# Fitting a nanobody to a CdiA toxin-like domain

A surface built from helices, strands and loops poses a chemical problem: a binder must cover its oily side chains without stranding polar groups away from water. Here the target is a CdiA toxin EC869-like domain-containing protein from Micromonosporaceae, possibly just one domain of it. All structures and outcomes below are computed predictions, not assay results.

Target: MDEMGLKGMPAPNNPTIDAFDPVTGTATSIKTKALHEGFYNGKALQTELRRDVRKLERYEGKTFGDAVINKDDIRHRQLIVGIPSGTVSNEQYAAMVDGYRYGLKRQVDVIYVIVK

Starting nanobody: EVQLLESGGGLVQAGDSLRLSCAASGRTKKIVAMGWFRQAPGKEREFVAAIRWEPNFLYYADSVKGRFTISRDNAKNTVYLQMNSLKPEDTAIYYCAANVGSLNLNDILRINANYWGQGTQVTVSS

Numbering is sequential along each chain, not by an antibody scheme. Mutations are always in the nanobody, and the working design is the best so far.

## Step 1

Problem: The starting nanobody has no reliable placement on the target. What do p.Leu105Asp and p.Asn106Phe do in CDR3?

Solution: The variant is predicted to bind worse. It too lacks a reliable placement, so contacts offer no explanation.

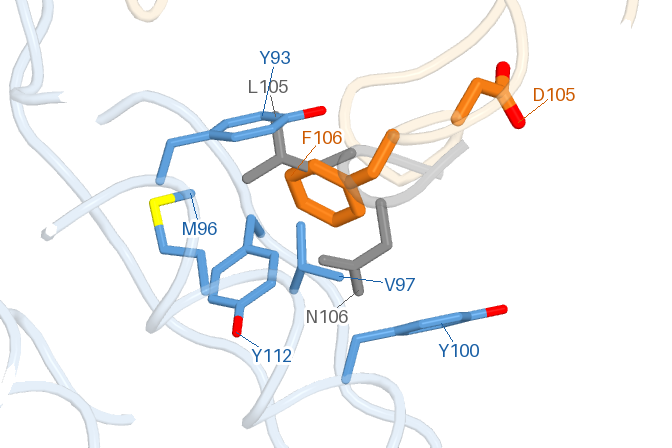
Mutations p.Leu105Asp and p.Asn106Phe with target Tyr93, Met96 and Tyr100; old side chains are gray, new ones orange and target residues blue. Each close-up shows one of several predicted models, with close polar atoms joined by dashes; some don't hold up in repeat predictions, and the text doesn't count them.

## Step 2

Problem: CDR2's Glu54 and Phe57 have no established partners. How do p.Glu54Ile and p.Phe57Val fare?

Solution: The model makes binding less likely. With docking still uncertain, the starting sequence stays.

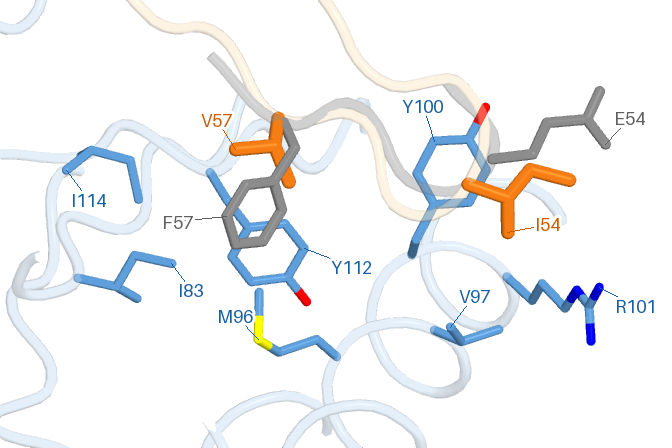
Mutations p.Glu54Ile and p.Phe57Val with target Val97, Arg101 and Tyr112.

## Step 3

Problem: Neither Pro55 in CDR2 nor Leu103 in CDR3 has defined contacts. What follows from p.Pro55Val with p.Leu103Asp?

Solution: The pair is predicted to bind better and is carried forward. Val55 nestles against target Tyr93, Met96, Val97 and Tyr112, while Asp103 finds no stable partner. Covering this hydrophobic patch plausibly helps, though this step cannot apportion credit.

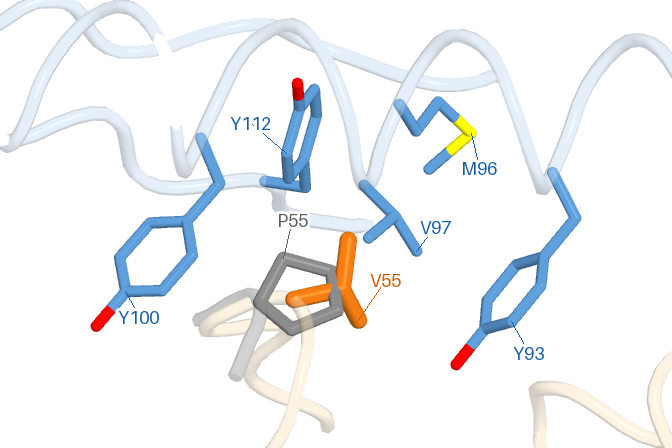
Mutation p.Pro55Val with target Tyr93, Met96, Val97 and Tyr112.

## Step 4

Problem: CDR2's Arg52 grazes target Tyr93, and CDR3's Ile108 rests on target Val88 and Ile114. What about p.Arg52Trp with p.Ile108Met?

Solution: Predicted binding is weaker, and the placement becomes uncertain. Tryptophan's bulk or methionine's flexibility could be responsible.

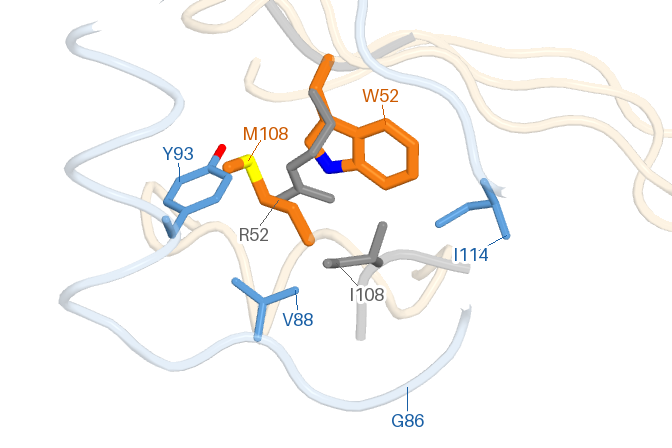
Mutations p.Arg52Trp and p.Ile108Met with target Val88, Tyr93 and Ile114.

## Step 5

Problem: CDR2's Leu58 lies against target Ile111 and hydrogen-bonds, backbone to backbone, with target Tyr112. What does p.Leu58Tyr do?

Solution: The variant is predicted to bind far worse and no longer docks convincingly. A large ring with a polar tip may fit poorly beside this strand.

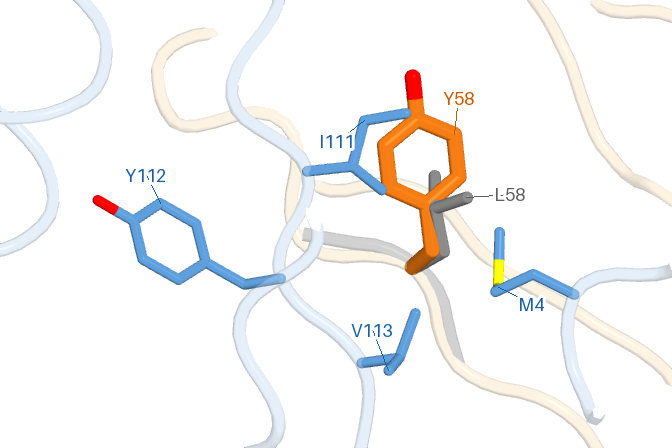
Mutation p.Leu58Tyr with target Ile111, Tyr112 and Val113.

## Step 6

Problem: Phe57 covers target Ile83, Met96, Tyr112, Val113 and Ile114, and CDR3's Leu109 also meets Ile114. How do p.Phe57Leu and p.Leu109Gly fare?

Solution: This variant is predicted to bind far more tightly and becomes the working design. Leu57 retains target Ile83, Tyr112 and Ile114, while Gly109 only skims Ile114. Nanobody Ile108 gains target Tyr93, although Asn56 loses its hydrogen bond to target Asp109 and Asn106 its packing against target Thr87. Smaller side chains may let both loops settle, but neither mutation is tested alone.

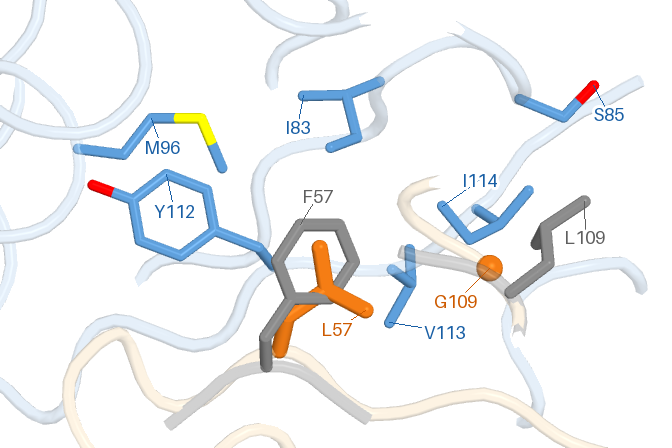
Mutations p.Phe57Leu and p.Leu109Gly with target Ile83, Tyr112 and Ile114.

## Step 7

Problem: CDR2's Asn56 touches target Tyr100 and hydrogen-bonds to the backbone of target Val110 and Tyr112. Asp103 now hydrogen-bonds to target Tyr93. What about p.Asn56Leu with p.Asp103Glu?

Solution: The pair is predicted to bind worse. Leu56 adds target Ile111 but loses the Val110 bond, and Glu103 merely brushes Tyr93. Val55 also trades target Tyr93 and Met96 for Tyr100. Contacts gained elsewhere apparently cannot offset these losses.

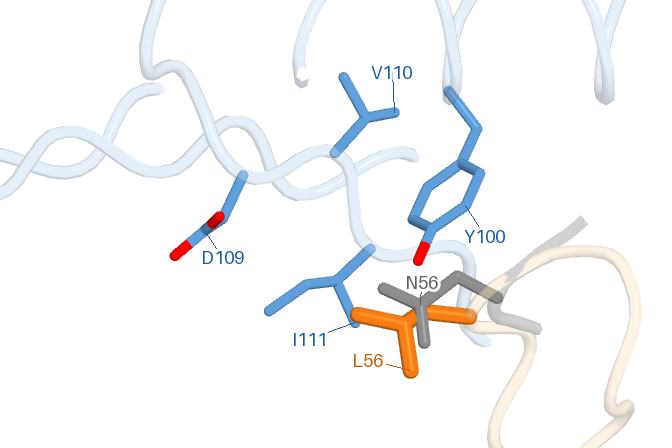
Mutation p.Asn56Leu with target Tyr100, Val110 and Ile111.

## Step 8

Problem: Asp103 bonds to target Tyr93, and CDR3's Asp107 grazes target Gly86. What follows from p.Asp103Tyr with p.Asp107Ala?

Solution: By the model, this variant is less likely to bind. Tyr103 has no lasting partner, Ala107 skims target Thr87, and Ile108 leaves target Tyr93. A loosened hold on that tyrosine may be the cost.

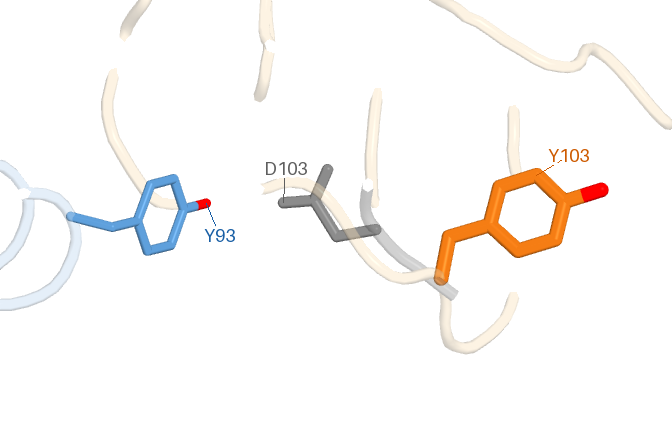
Mutation p.Asp103Tyr with target Tyr93.

## Step 9

Problem: Leu57 contacts target Ile83, Tyr112 and Ile114, while Leu58 meets target Ile111 and Tyr112. What do p.Leu57Arg and p.Leu58Lys do?

Solution: Predicted binding is far weaker, with no dependable placement. Burying two positive charges against oily side chains is probably expensive.

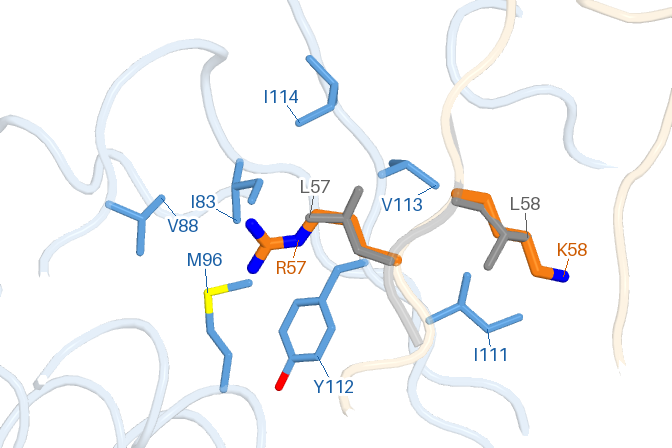
Mutations p.Leu57Arg and p.Leu58Lys with target Ile83, Ile111, Tyr112 and Ile114.

## Step 10

Problem: Val55 sits against target Tyr93, Met96, Val97 and Tyr112. How does the reversion p.Val55Pro fare?

Solution: It is predicted to bind worse, which isolates a benefit of valine. Proline touches the same four residues and its neighbors even gain contacts, so these do not explain the result. Its ring may constrain the loop unfavorably.

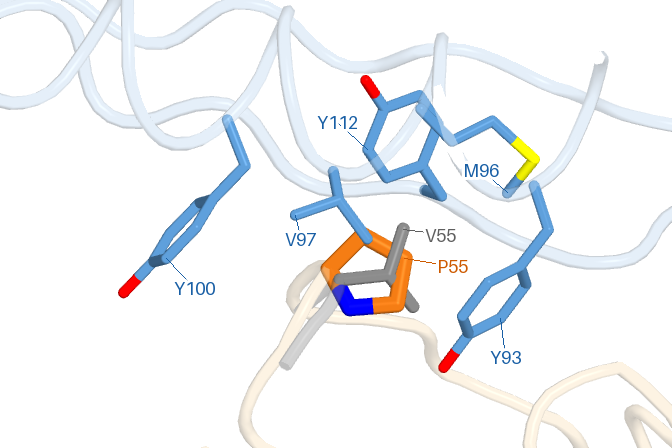
Mutation p.Val55Pro with target Tyr93, Met96, Val97 and Tyr112.

## Step 11

Problem: Leu58 meets target Ile111 and Tyr112. Ile108 touches target Ile83, Val88 and Tyr93, with a backbone bond to target Gly86. What about p.Leu58Val with p.Ile108Val?

Solution: The variant is predicted to bind about as well and is not adopted. Val58 adds target Val113 and a backbone bond to target Ile114, while Val108 loses Ile83 and Tyr93. Gains and losses may cancel.

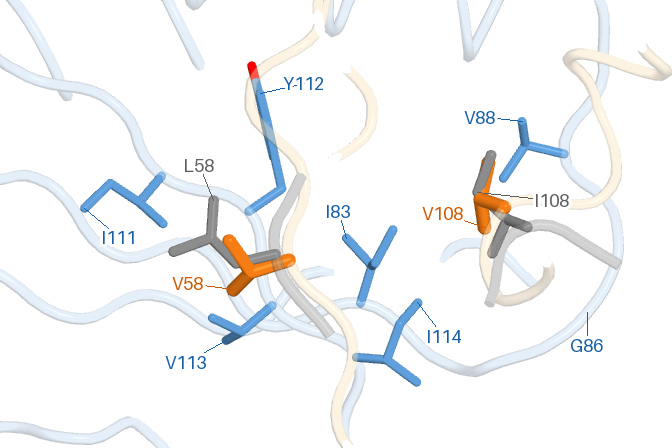
Mutations p.Leu58Val and p.Ile108Val with target Val88, Ile111 and Val113.

## Step 12

Problem: Leu105 leans on target Asn90 and Tyr93 and shares a backbone bond with target Val88. What does p.Leu105Phe do?

Solution: Predicted binding is essentially unchanged, and leucine stays. Phe105 keeps no persistent contact, suggesting that this position contributes little.

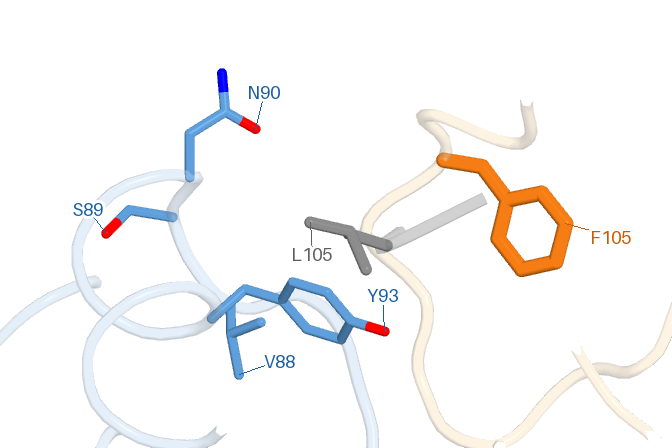
Mutation p.Leu105Phe with target Val88, Asn90 and Tyr93.

## Step 13

Problem: Ile108 meets target Ile83, Gly86, Val88 and Tyr93. How does its isomer fare in p.Ile108Leu?

Solution: The model finds binding about equally likely, so isoleucine remains. Leu108 retains only Val88 and Tyr93, while nanobody Arg72 gains a hydrogen bond to target Tyr100. Branching pattern seems unimportant here.

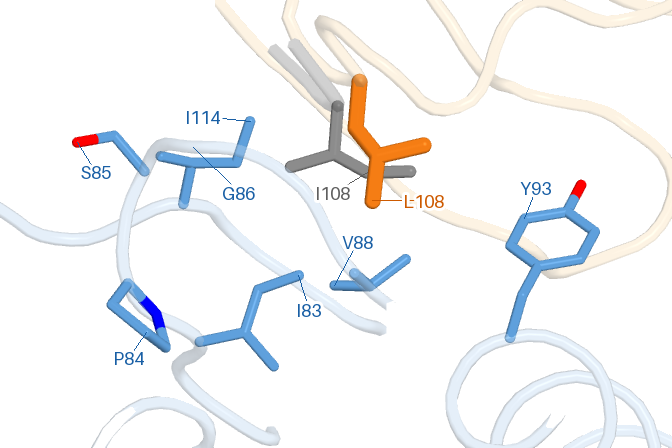
Mutation p.Ile108Leu with target Ile83, Gly86, Val88 and Tyr93.

## Step 14

Problem: Leu105 still contacts target Val88, Asn90 and Tyr93. What follows from p.Leu105Met?

Solution: Predicted binding holds level, and the working design stands. Met105 touches Tyr93 alone, again suggesting a tolerant position.

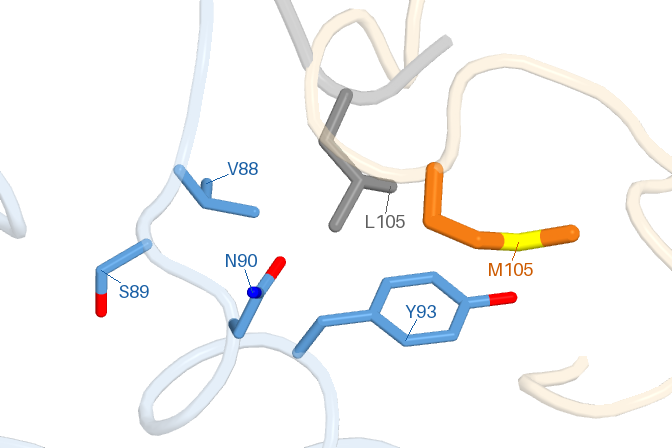
Mutation p.Leu105Met with target Val88, Asn90 and Tyr93.

## Step 15

Problem: CDR2's Tyr59 makes glancing contact with target Ile114. What does p.Tyr59Phe do?

Solution: The variant is predicted to bind more tightly and becomes the working design. Phe59 settles against Ile114, perhaps because a ring without a hydroxyl is easier to bury.

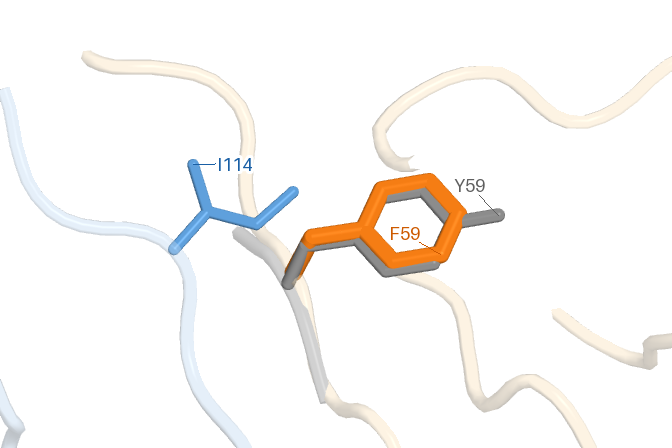
Mutation p.Tyr59Phe with target Ile114.

## Step 16

Problem: Leu58 rests on target Ile111 and bonds to the backbone of target Tyr112. How does p.Leu58Thr fare?

Solution: It is predicted to bind far worse. Thr58 keeps the backbone bond but loses Ile111. Similarly shaped valine is tolerated in step 11, albeit alongside another mutation, so threonine's polar hydroxyl is the likely problem.

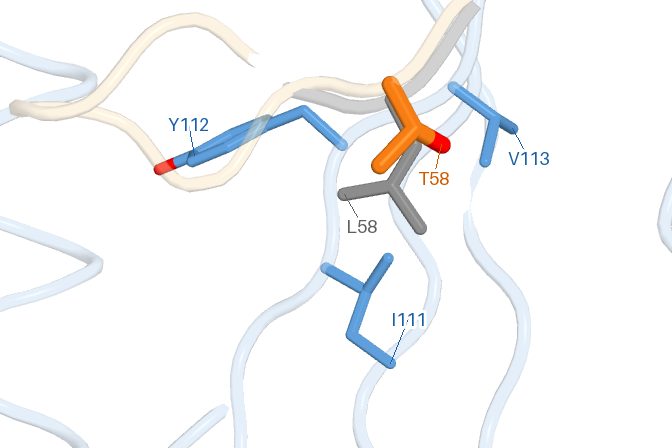
Mutation p.Leu58Thr with target Ile111, Tyr112 and Val113.

## What this target wants

The best design comes from step 15 and carries p.Pro55Val, p.Phe57Leu, p.Tyr59Phe, p.Leu103Asp and p.Leu109Gly. It is predicted to bind far better than the start, with a confidently modelled interface.

Final nanobody: EVQLLESGGGLVQAGDSLRLSCAASGRTKKIVAMGWFRQAPGKEREFVAAIRWEVNLLFYADSVKGRFTISRDNAKNTVYLQMNSLKPEDTAIYYCAANVGSDNLNDIGRINANYWGQGTQVTVSS

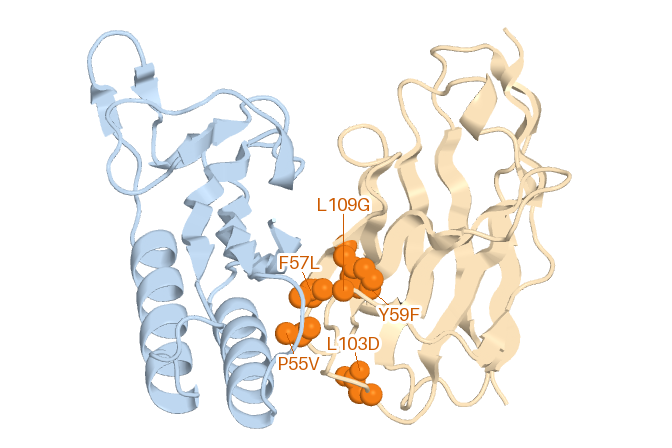
The final complex, with the target pale blue, the nanobody pale orange and side chains that differ from the start as orange spheres.

The predictions favor a largely hydrophobic CDR2 paired with the target strand at Tyr112. They prefer valine at nanobody position 55 against the helix, a medium-sized aliphatic side chain at 58 against target Ile111, and phenylalanine at 59 against target Ile114. Leu57 and Gly109 are favored as a pair.

Polar contacts complete the modelled fit: nanobody Asn56 bonds to the backbone of target Val110, and Glu54 forms a salt bridge with target Arg101. Nanobody residues 105, 106 and 108 make backbone bonds with the target loop from Gly86 to Val88, and positions 105 and 108 tolerate some hydrophobic exchanges.

The predictions disfavor proline at 55, tyrosine or threonine at 58, and paired positive charges at 57 and 58. More tentatively, since each changes only alongside another mutation, they favor keeping Asn56 and Asp103.